Substitutions in a nanobody directed at a glutaredoxin domain-containing protein

A protein surface that mixes charged and nonpolar groups poses a double problem: a binder must cover the hydrocarbon without burying a charge that has no partner. The site considered here, on a glutaredoxin domain-containing protein from Pseudomonadota, was such a surface, formed by a helix and nearby strands and loops. The binder was a nanobody (VHH) of 116 residues. Every structure and every effect on binding described here came from computation, and none from experiment.

Target sequence: MNAPGAPVSATPLRSLLGLVTAVVVGSAAVQGFQWWSRERLGAQVAAVARPGDIHMIASVTCIYCAAARAWFDENRVPFTECLIERDATCAAKYNALMAPGTPVMLVRGQRLLGFNAQAIADALERRPPLQPQPTT

Starting nanobody sequence: QVQLVESGGGLVQPGGRLRLSCAASGFTTDKVIVQWYRQSPGTERELVAAIFFDEDFTDYGDSVKGRFTISRDNAKTTVYLEMNSLKPEDTATYYCSAWAGTRQYWGRGTQVTVSS

Predicted structure:
């Protein structure tokens, strides 16, 4: 049997553990920054979105609709929602959009397929330049 | 007692234009969706355009984007389909459709024929 107190070869194993640790820490830092950037996006959307800007056409069993709803609620983003199974007008909107699935977002008159917080933010910024923003 | 009456169809040369009207009455809600469909003989009914009264939103089928415009009057009782740059493949019976509550209503249709 191996000697129980014998050190594992310290130089190659420590170097391997150091490399693995560096990759894990580096990956976690990148993932943390990406997560934090997405959370800041929620605050940006909440700052510019007004009631009536965002309407979600959804389905009862839609996992991405549930994710979108949770994201809107968590970030205090005003939105409205209708369910295609429970509202004939909602189903007609879904069919009229010829969309491949739910959710479908209507953002200031722009159709977005699926839930993408960056796409929502971009659509809010692309609004027609009919009125200049007020100066402070 | 929702009623939809289409008008404005006719014969037009390729590249021409027509304006279809859908006179709508009997709605009891402002949550109305009006749609234009078209159907050629031997084909399925095709969605052409839609307007949502409770949203500031319109949308179009791919084959008509940039050529057709759906709109409504200020009284919200008539919906229009402006058809520009008409092609022979636009020849069809055009139907106005509306949702009022849980029910979809249809007009009788108006014929549009595009030929040289």
């Amino acid at each position: 049997m191996n000697a129980p107190g014998a050190p594992v070869s310290a130089t190659p194993l420590r170097s391997l553990l150091g490399l693995v640790t560096a990759v894990v820490v580096g990956s976690a830092a990148v993932q943390g920054f990406q997560w934090w950037s997405r959370e800041r996006l929620g605050a940006q959307v909440a700052a510019v979105a007004r009631p009536g800007d965002i309407h979600m056409i959804a389905s009862v069993t839609c996992i991405y609709c549930a994710a979108a709803r949770a994201w809107f609620d968590e970030n205090r983003v005003p939105f409205t929602e209708c369910l295609i199974e429970r509202d004939a007008t909602c189903a007609a909107k879904y069919n009229a959009l010829m969309a491949p699935g739910t959710p479908v977002m209507l953002v200031r008159g722009q159709r977005l397929l699926g839930f993408n917080a960056q796409a929502i933010a971009d659509a809010l910024e692309r609004r027609p330049p009919l009125q200049p923003q007020p100066t402070t | 007692q929702v009623q939809l009456v289409e008008s404005g169809g006719g014969l037009v040369q390729p590249g021409g234009r027509l304006r279809l009207s859908c006179a709508a009455s009997g709605f009891t809600t402002d949550k109305v969706i009006v749609q234009w469909y078209r159907q050629s003989p031997g084909t399925e009914r095709e969605l052409v355009a839609a307007i949502f009264f409770d949203e500031d939103f319109t949308d179009y089928g791919d084959s008509v984007k940039g050529r057709f415009t759906i709109s409504r009057d200020n009284a919200k009782t008539t919906v229009y389909l402006e058809m520009n740059s008409l092609k022979p493949e636009d020849t069809a019976t055009y139907y106005c459709s509306a949702w009022a509550g849980t029910r979809q209503y249809w007009g009788r249709g108006t014929q549009v024929t595009v030929s040289s």

Residues were numbered sequentially along each chain, not by an antibody scheme. All substitutions were in the binder, and each trial was made on, and compared with, the working design, meaning the best one up to that point. The starting nanobody, which first held that role, could not be placed reliably on the target.

Trial 1 made K31D in CDR1, and predicted binding strength was lower than for the working design. The substitution reversed a charge, replacing a long cationic side chain with a short acidic one. Neither version had a dependable binding pose, so no contact could account for the difference, and the variant was dropped.

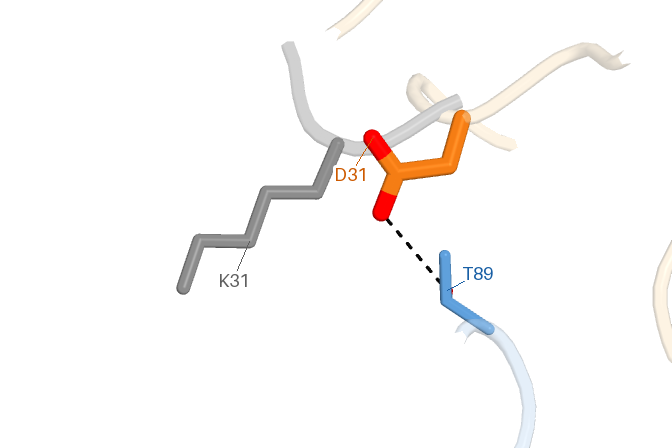
K31D is shown near target T89, with the old side chain in gray, the new one in orange and target residues in blue. Throughout, dashed lines are the polar contacts of just the one model drawn; the text follows the consensus of the predictions, so the two can differ.

Trial 2 placed F57L in CDR2, giving what was predicted to be a poorer binder. Leucine kept the position hydrophobic while removing its aromatic ring. The orientation on the target remained uncertain, which left the loss without a structural explanation.

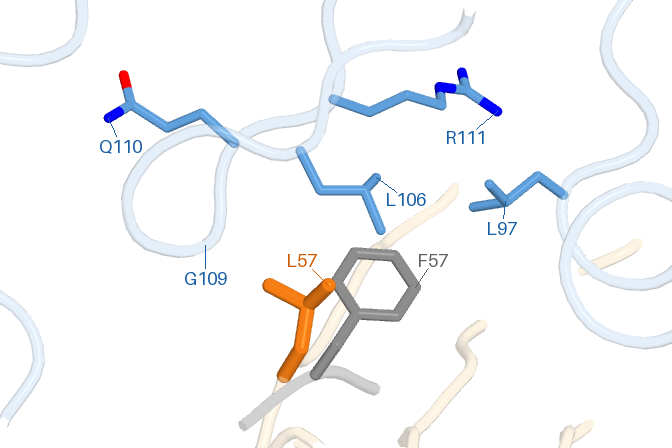
F57L is shown with target L97, L106, G109, Q110 and R111.

In trial 3, the binder carrying F52Y in CDR2 showed a computed loss of affinity. Tyrosine added a hydroxyl to the ring, but with no reliable pose before or after, the surroundings of that group were unknown. The starting sequence remained the working design.

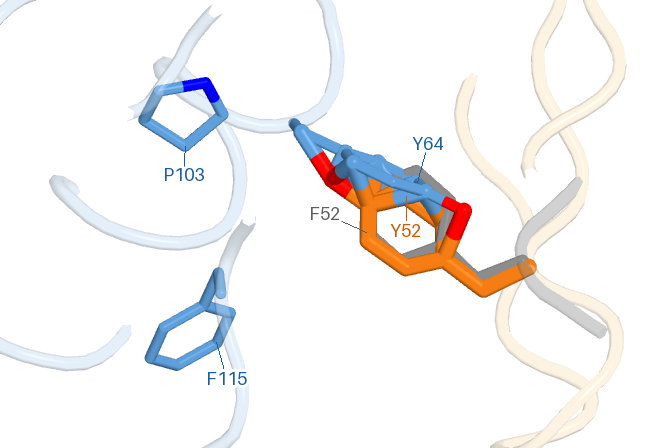
F52Y is shown near target Y64, P103 and F115, with the old binder laid onto the new pose.

Trial 4 combined K31D+W99T, in CDR1 and CDR3, and its modelled binding was judged better. A well-defined pose now appeared. Binder D31 formed a salt bridge with K93 on the target helix and touched T89, although it also lay near the like charge of target D87. Binder T99 rested against target A92.

Because K31D alone had been unfavorable, the gain appeared to need W99T, either by itself or together with the aspartate. One plausible reading was that tryptophan was too bulky to let the loop approach the small alanine on the helix. Both substitutions were carried forward.

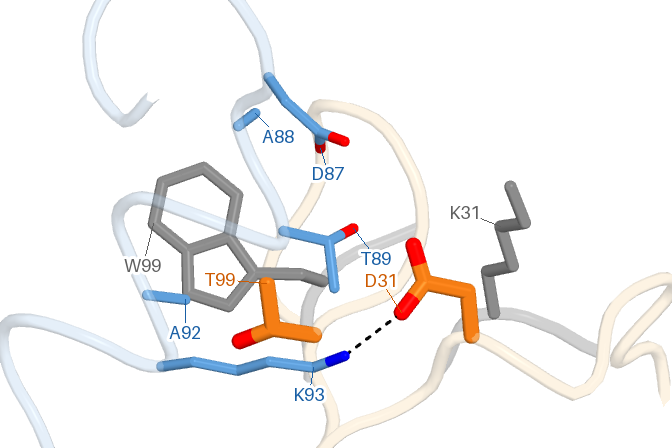
K31D+W99T is shown with target D87, A88, T89, A92 and K93.

In trial 5, the D31E+E55D variant was predicted to lose much of its affinity. Both acids kept their charge, but one grew by a methylene and the other shrank by one. In the working design, D31 and the CDR2 residue E55 had each formed a salt bridge with target K93, and E55 had also lain against target H55 and L106. The variant had no reliable pose, and this trial alone could not divide the blame between the two changes.

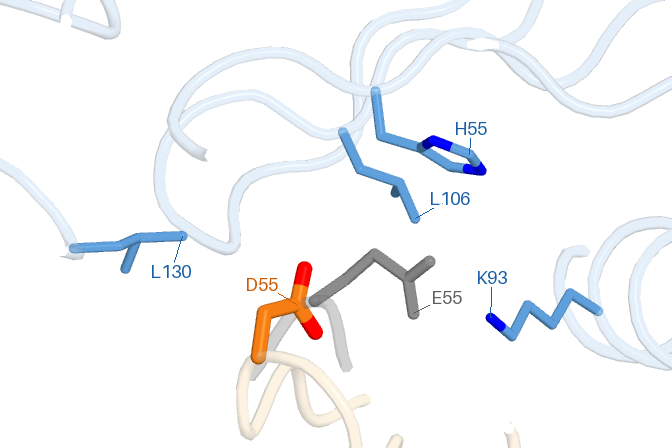
E55D, from D31E+E55D, is shown with target H55, K93, L106 and L130, the variant being laid onto the earlier design's pose.

Trial 6 tested E55D alone, and predicted binding worsened sharply. Shortening this one side chain was enough to lose the defined pose, so the preceding result said little about D31E. Glutamate probably supplied the reach needed to pair with target K93 while staying in contact with H55 and L106. Negative charge alone did not suffice, and E55 was retained.

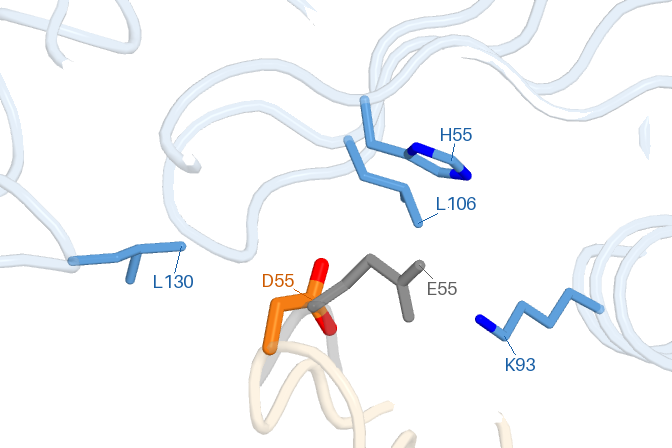
E55D is shown with target H55, K93, L106 and L130, the variant being laid onto the earlier design's pose.

Trial 7 introduced F52I, and computed binding strength fell far below that of the working design. Binder F52 had sat against target K93, A96, L97 and L106, bridging the helix and a strand. With isoleucine, the complex could no longer be modelled with confidence. A smaller, branched side chain presumably could not cover this largely nonpolar patch as the flat ring had.

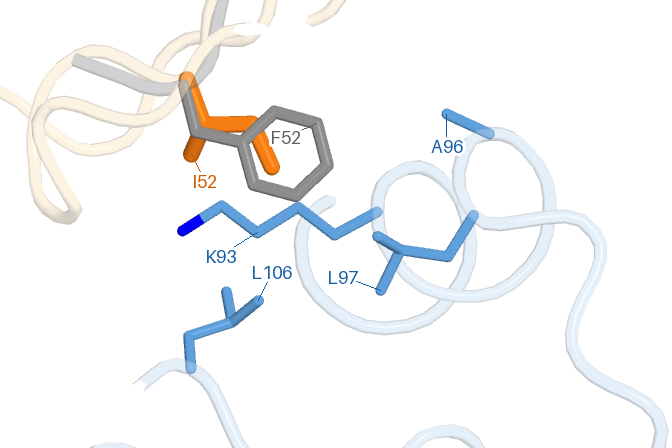
F52I is shown with target K93, A96, L97 and L106, the variant being laid onto the earlier design's pose.

Trial 8 paired D54L in CDR2 with Q104N in CDR3, and the result was predicted to be a better binder. D54 had only grazed target K93, and L54 made no persistent contact with the target. Position 104 had none as either glutamine or asparagine. The contacts therefore did not explain the gain, and neither substitution could be credited separately. Both entered the working design.

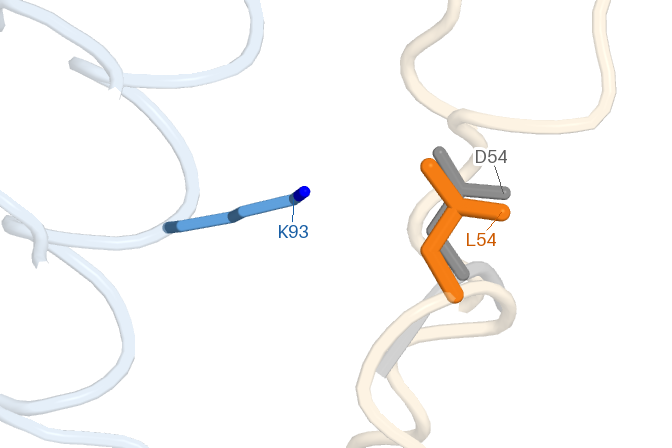
D54L, from D54L+Q104N, is shown with target K93.

In trial 9, the binder carrying D31G+T99E showed a large predicted loss of affinity. Glycine removed the carboxylate that had paired with target K93, while glutamate put a longer, charged side chain where T99 had met target A92. Either change could have cost the variant its defined pose, and their effects were not separated. Neither was kept.

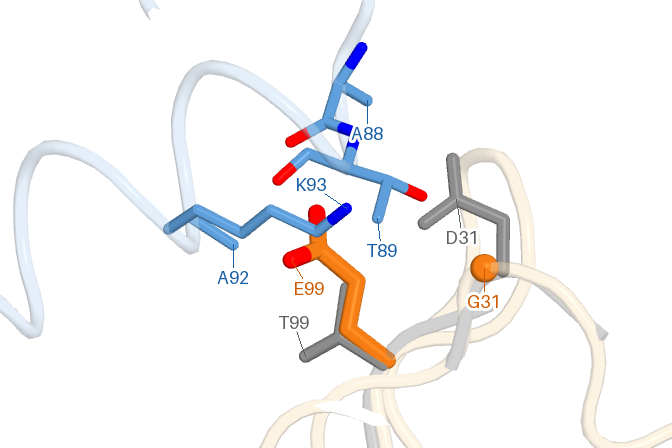
D31G+T99E is shown with target A88, T89, A92 and K93, the variant being laid onto the earlier design's pose.

Trial 10 made D59P in CDR2, and its computed binding was judged better. D59 had formed a salt bridge with target R111. Proline gave that up and settled against A96 on the target helix, while binder T99 gained a contact with target A88. An exposed salt bridge often contributes little, because both partners are already well hydrated. Here the new nonpolar contact, perhaps helped by a stiffer backbone, seemed to be worth more. D59P was carried forward.

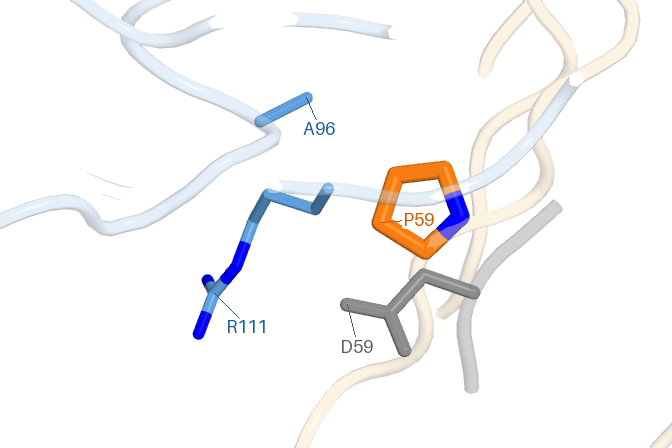
D59P is shown with target A96 and R111.

In trial 11, the D31P variant was expected to lose affinity by a wide margin. D31 had bridged to target K93 despite lying close to target D87, and with proline no dependable pose remained. Any relief from that repulsion was apparently outweighed by losing the salt bridge, by constraining the CDR1 backbone, or by both. The aspartate stayed.

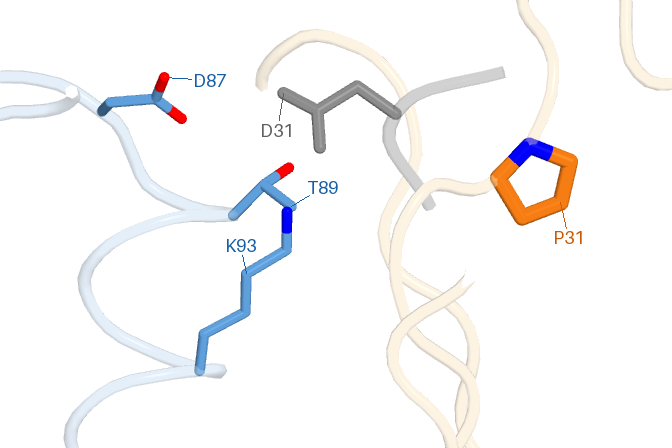
D31P is shown with target D87, T89 and K93, the variant being laid onto the earlier design's pose.

Trial 12 introduced F57M, and predicted binding held about steady. F57 had contacted target L97, L106, G109 and R111. Methionine kept all of these except L97, which binder P59 picked up. Binder E55 also lost its contact with target H55, including a hydrogen bond. The aromatic ring thus seemed dispensable in this pose, but with no clear gain the working design was unchanged.

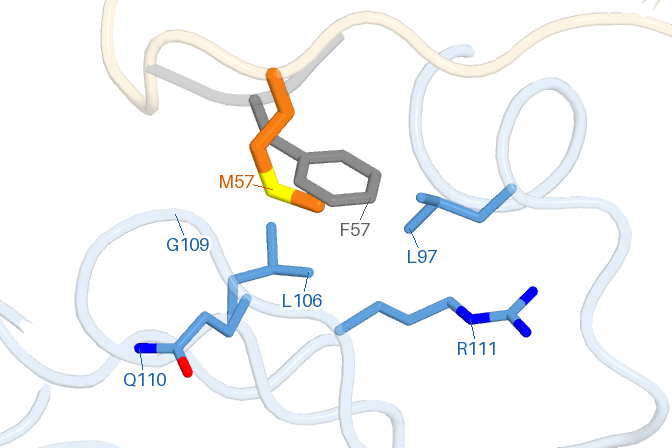
F57M is shown with target L97, L106, G109, Q110 and R111.

Trial 13 returned to F52I, now in a design containing L54, P59 and N104, and modelled binding strength was lower than for the working design. This time the pose survived. Isoleucine still reached target K93 and L97, but not A96 or L106. Binder E55 lost its hydrogen bond to target H55 and its close packing against K93, and binder F57 lost touch with target G109. The penalty was milder than in trial 7, yet both results suggested that the phenylalanine filled this patch better, and it may also have helped seat its CDR2 neighbors.

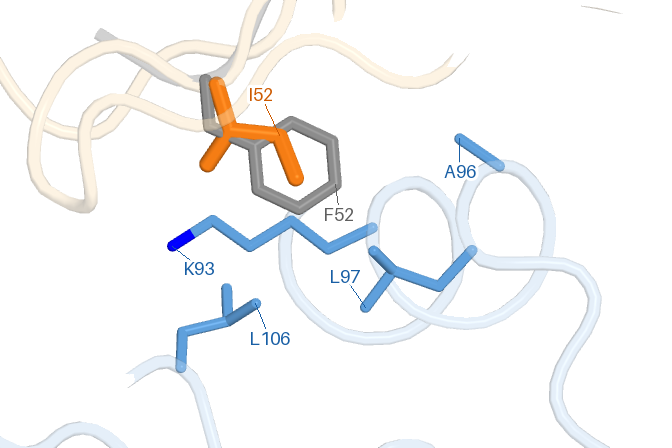
F52I is shown with target K93, A96, L97 and L106.

Trial 14 combined E55K+F57V, giving what was predicted to be a far poorer binder. E55 had formed a salt bridge with target K93 and a hydrogen bond with target H55, so lysine would have brought a positive charge toward another lysine. Valine, meanwhile, removed much of the bulk that had lain against target L97, L106, G109 and R111. No reliable pose was found. The charge reversal was a chemically plausible cause, though this pair alone could not establish it.

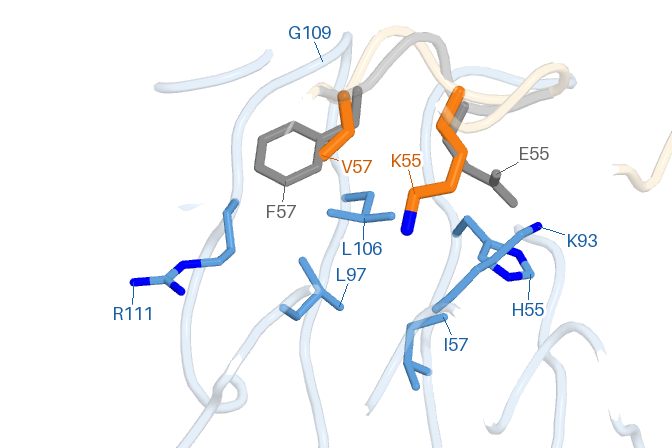
E55K+F57V is shown with target H55, I57, K93, L97, L106, G109 and R111, the variant being laid onto the earlier design's pose.

In trial 15, the binder carrying I33V+L54I showed essentially no change in computed affinity. In CDR1, valine preserved the contacts that I33 had made with target A92 and K93, despite being one carbon smaller. Position 54 still had no lasting contact with the target, and binder F57 gained one with target Q110. These conservative exchanges appeared to be tolerated together, but were not adopted.

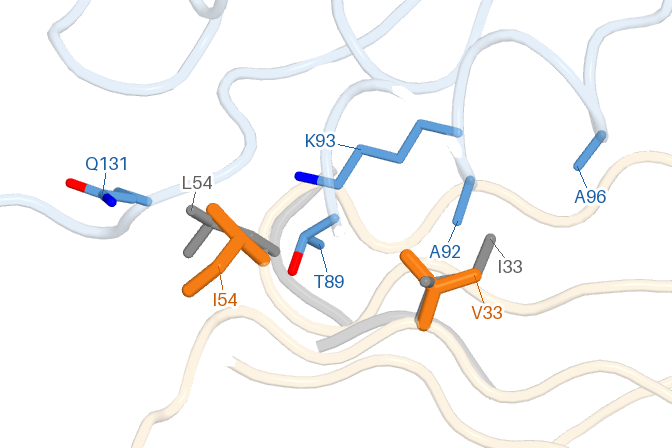
I33V+L54I is shown with target T89, A92, K93, A96 and Q131.

Trial 16 made I33P, and its predicted binding was judged much worse. I33 had leaned on target A92 and K93, whereas the proline variant could not be placed with confidence. Since the similarly sized valine had been accepted in trial 15, the backbone was a likelier cause than lost bulk. Proline lacks an amide hydrogen and restricts the chain's conformation, which may have distorted this end of CDR1.

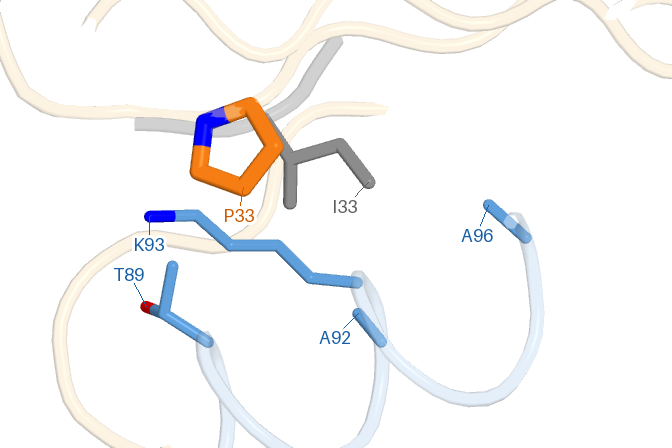
I33P is shown with target T89, A92, K93 and A96, the variant being laid onto the earlier design's pose.

In trial 17, the variant with F57V alone was predicted to gain affinity. Valine kept the contacts with target L106 and G109 but gave up those with L97 and R111, and binder E55 lost its hydrogen bond to target H55. A thinner set of contacts did not explain the improvement, although valine's preference for an extended backbone may have helped. The result did point to E55K as the damaging substitution in trial 14. F57V joined the working design.

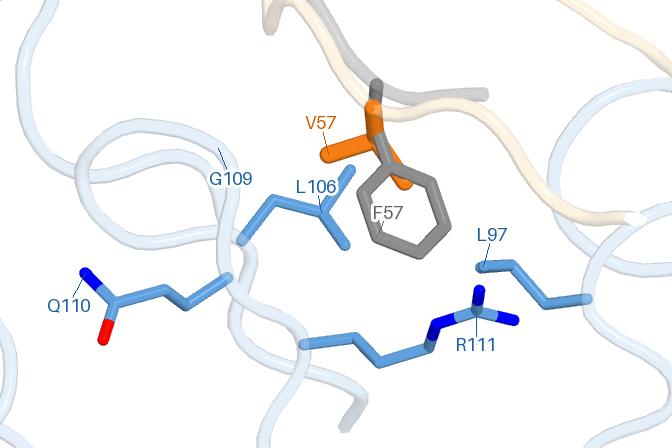
F57V is shown with target L97, L106, G109, Q110 and R111.

Trial 18 tested T99R, and modelled binding worsened greatly. T99 had nestled against target A88, T89 and A92, of which arginine retained only A92. The binder also appeared to shift: its I33 lost target A92, its F52 lost target L106, and its D31 no longer lay near target D87. Binder L47 and P59 gained contacts with target M98, while binder K65 came close to the like charge of target R111. A long side chain probably could not fit against this part of the helix without disturbing the rest of the interface, in keeping with the poor results for variants bearing tryptophan or glutamate there.

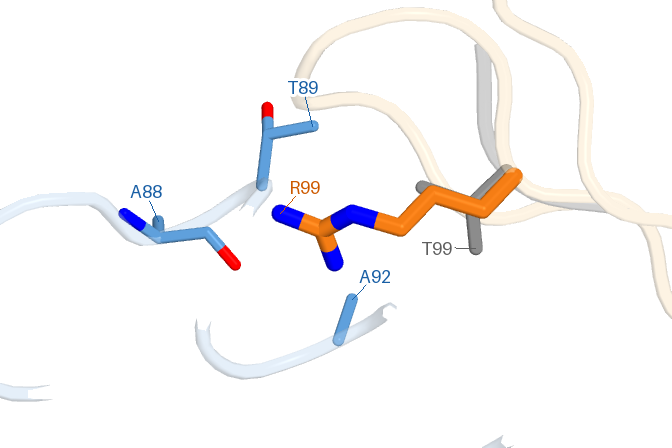
T99R is shown with target A88, T89 and A92, with the old binder laid onto the new pose.

The best design overall was that of trial 17, carrying K31D+D54L+V57 in place of F57, together with D59P+W99T+Q104N. It had a confidently modelled interface and was predicted to bind far better than the starting nanobody.

Final sequence: QVQLVESGGGLVQPGGRLRLSCAASGFTTDDVIVQWYRQSPGTERELVAAIFFLEDVTPYGDSVKGRFTISRDNAKTTVYLEMNSLKPEDTATYYCSATAGTRNYWGRGTQVTVSS

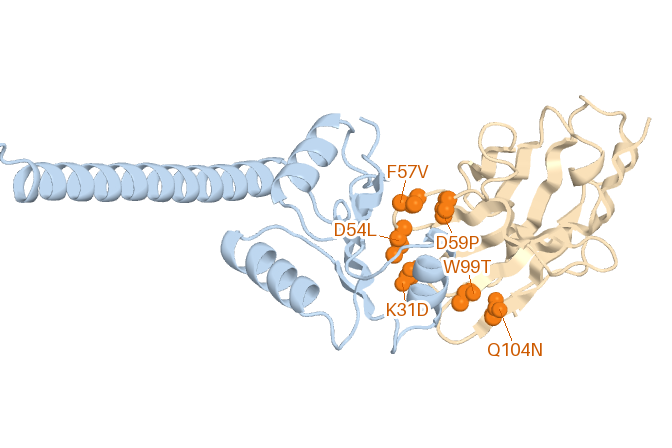
The whole final complex is shown with the target in pale blue, the binder in pale orange and the side chains that differ from the start as orange spheres.

Taken together, the predictions favored a binder that lay along the target helix and met K93 with acidic side chains: aspartate at binder position 31 and the longer glutamate at 55. Around that lysine they favored nonpolar cover, with phenylalanine at 52 spanning target A96, L97 and L106, isoleucine or valine at 33 against A92 and K93, and proline at 59 against A96 and L97. Once the pose was established, valine did best of the residues tried at 57, beside target L106 and G109. The compact threonine suited position 99, facing target A88, T89 and A92. Binder L47, in the framework, also touched target A96, and the backbone of binder G101 hydrogen-bonded to target T89, but neither was varied. L54 and N104 helped as a pair without any evident role in contact.

The predictions argued against shortening or reversing the acid at 55, replacing the ring at 52 with isoleucine, putting proline at 31 or 33, and placing a long or bulky side chain at 99. They gave little reason to preserve the salt bridge to target R111 or the hydrogen bond to target H55, since each was lost in a substitution that improved computed binding.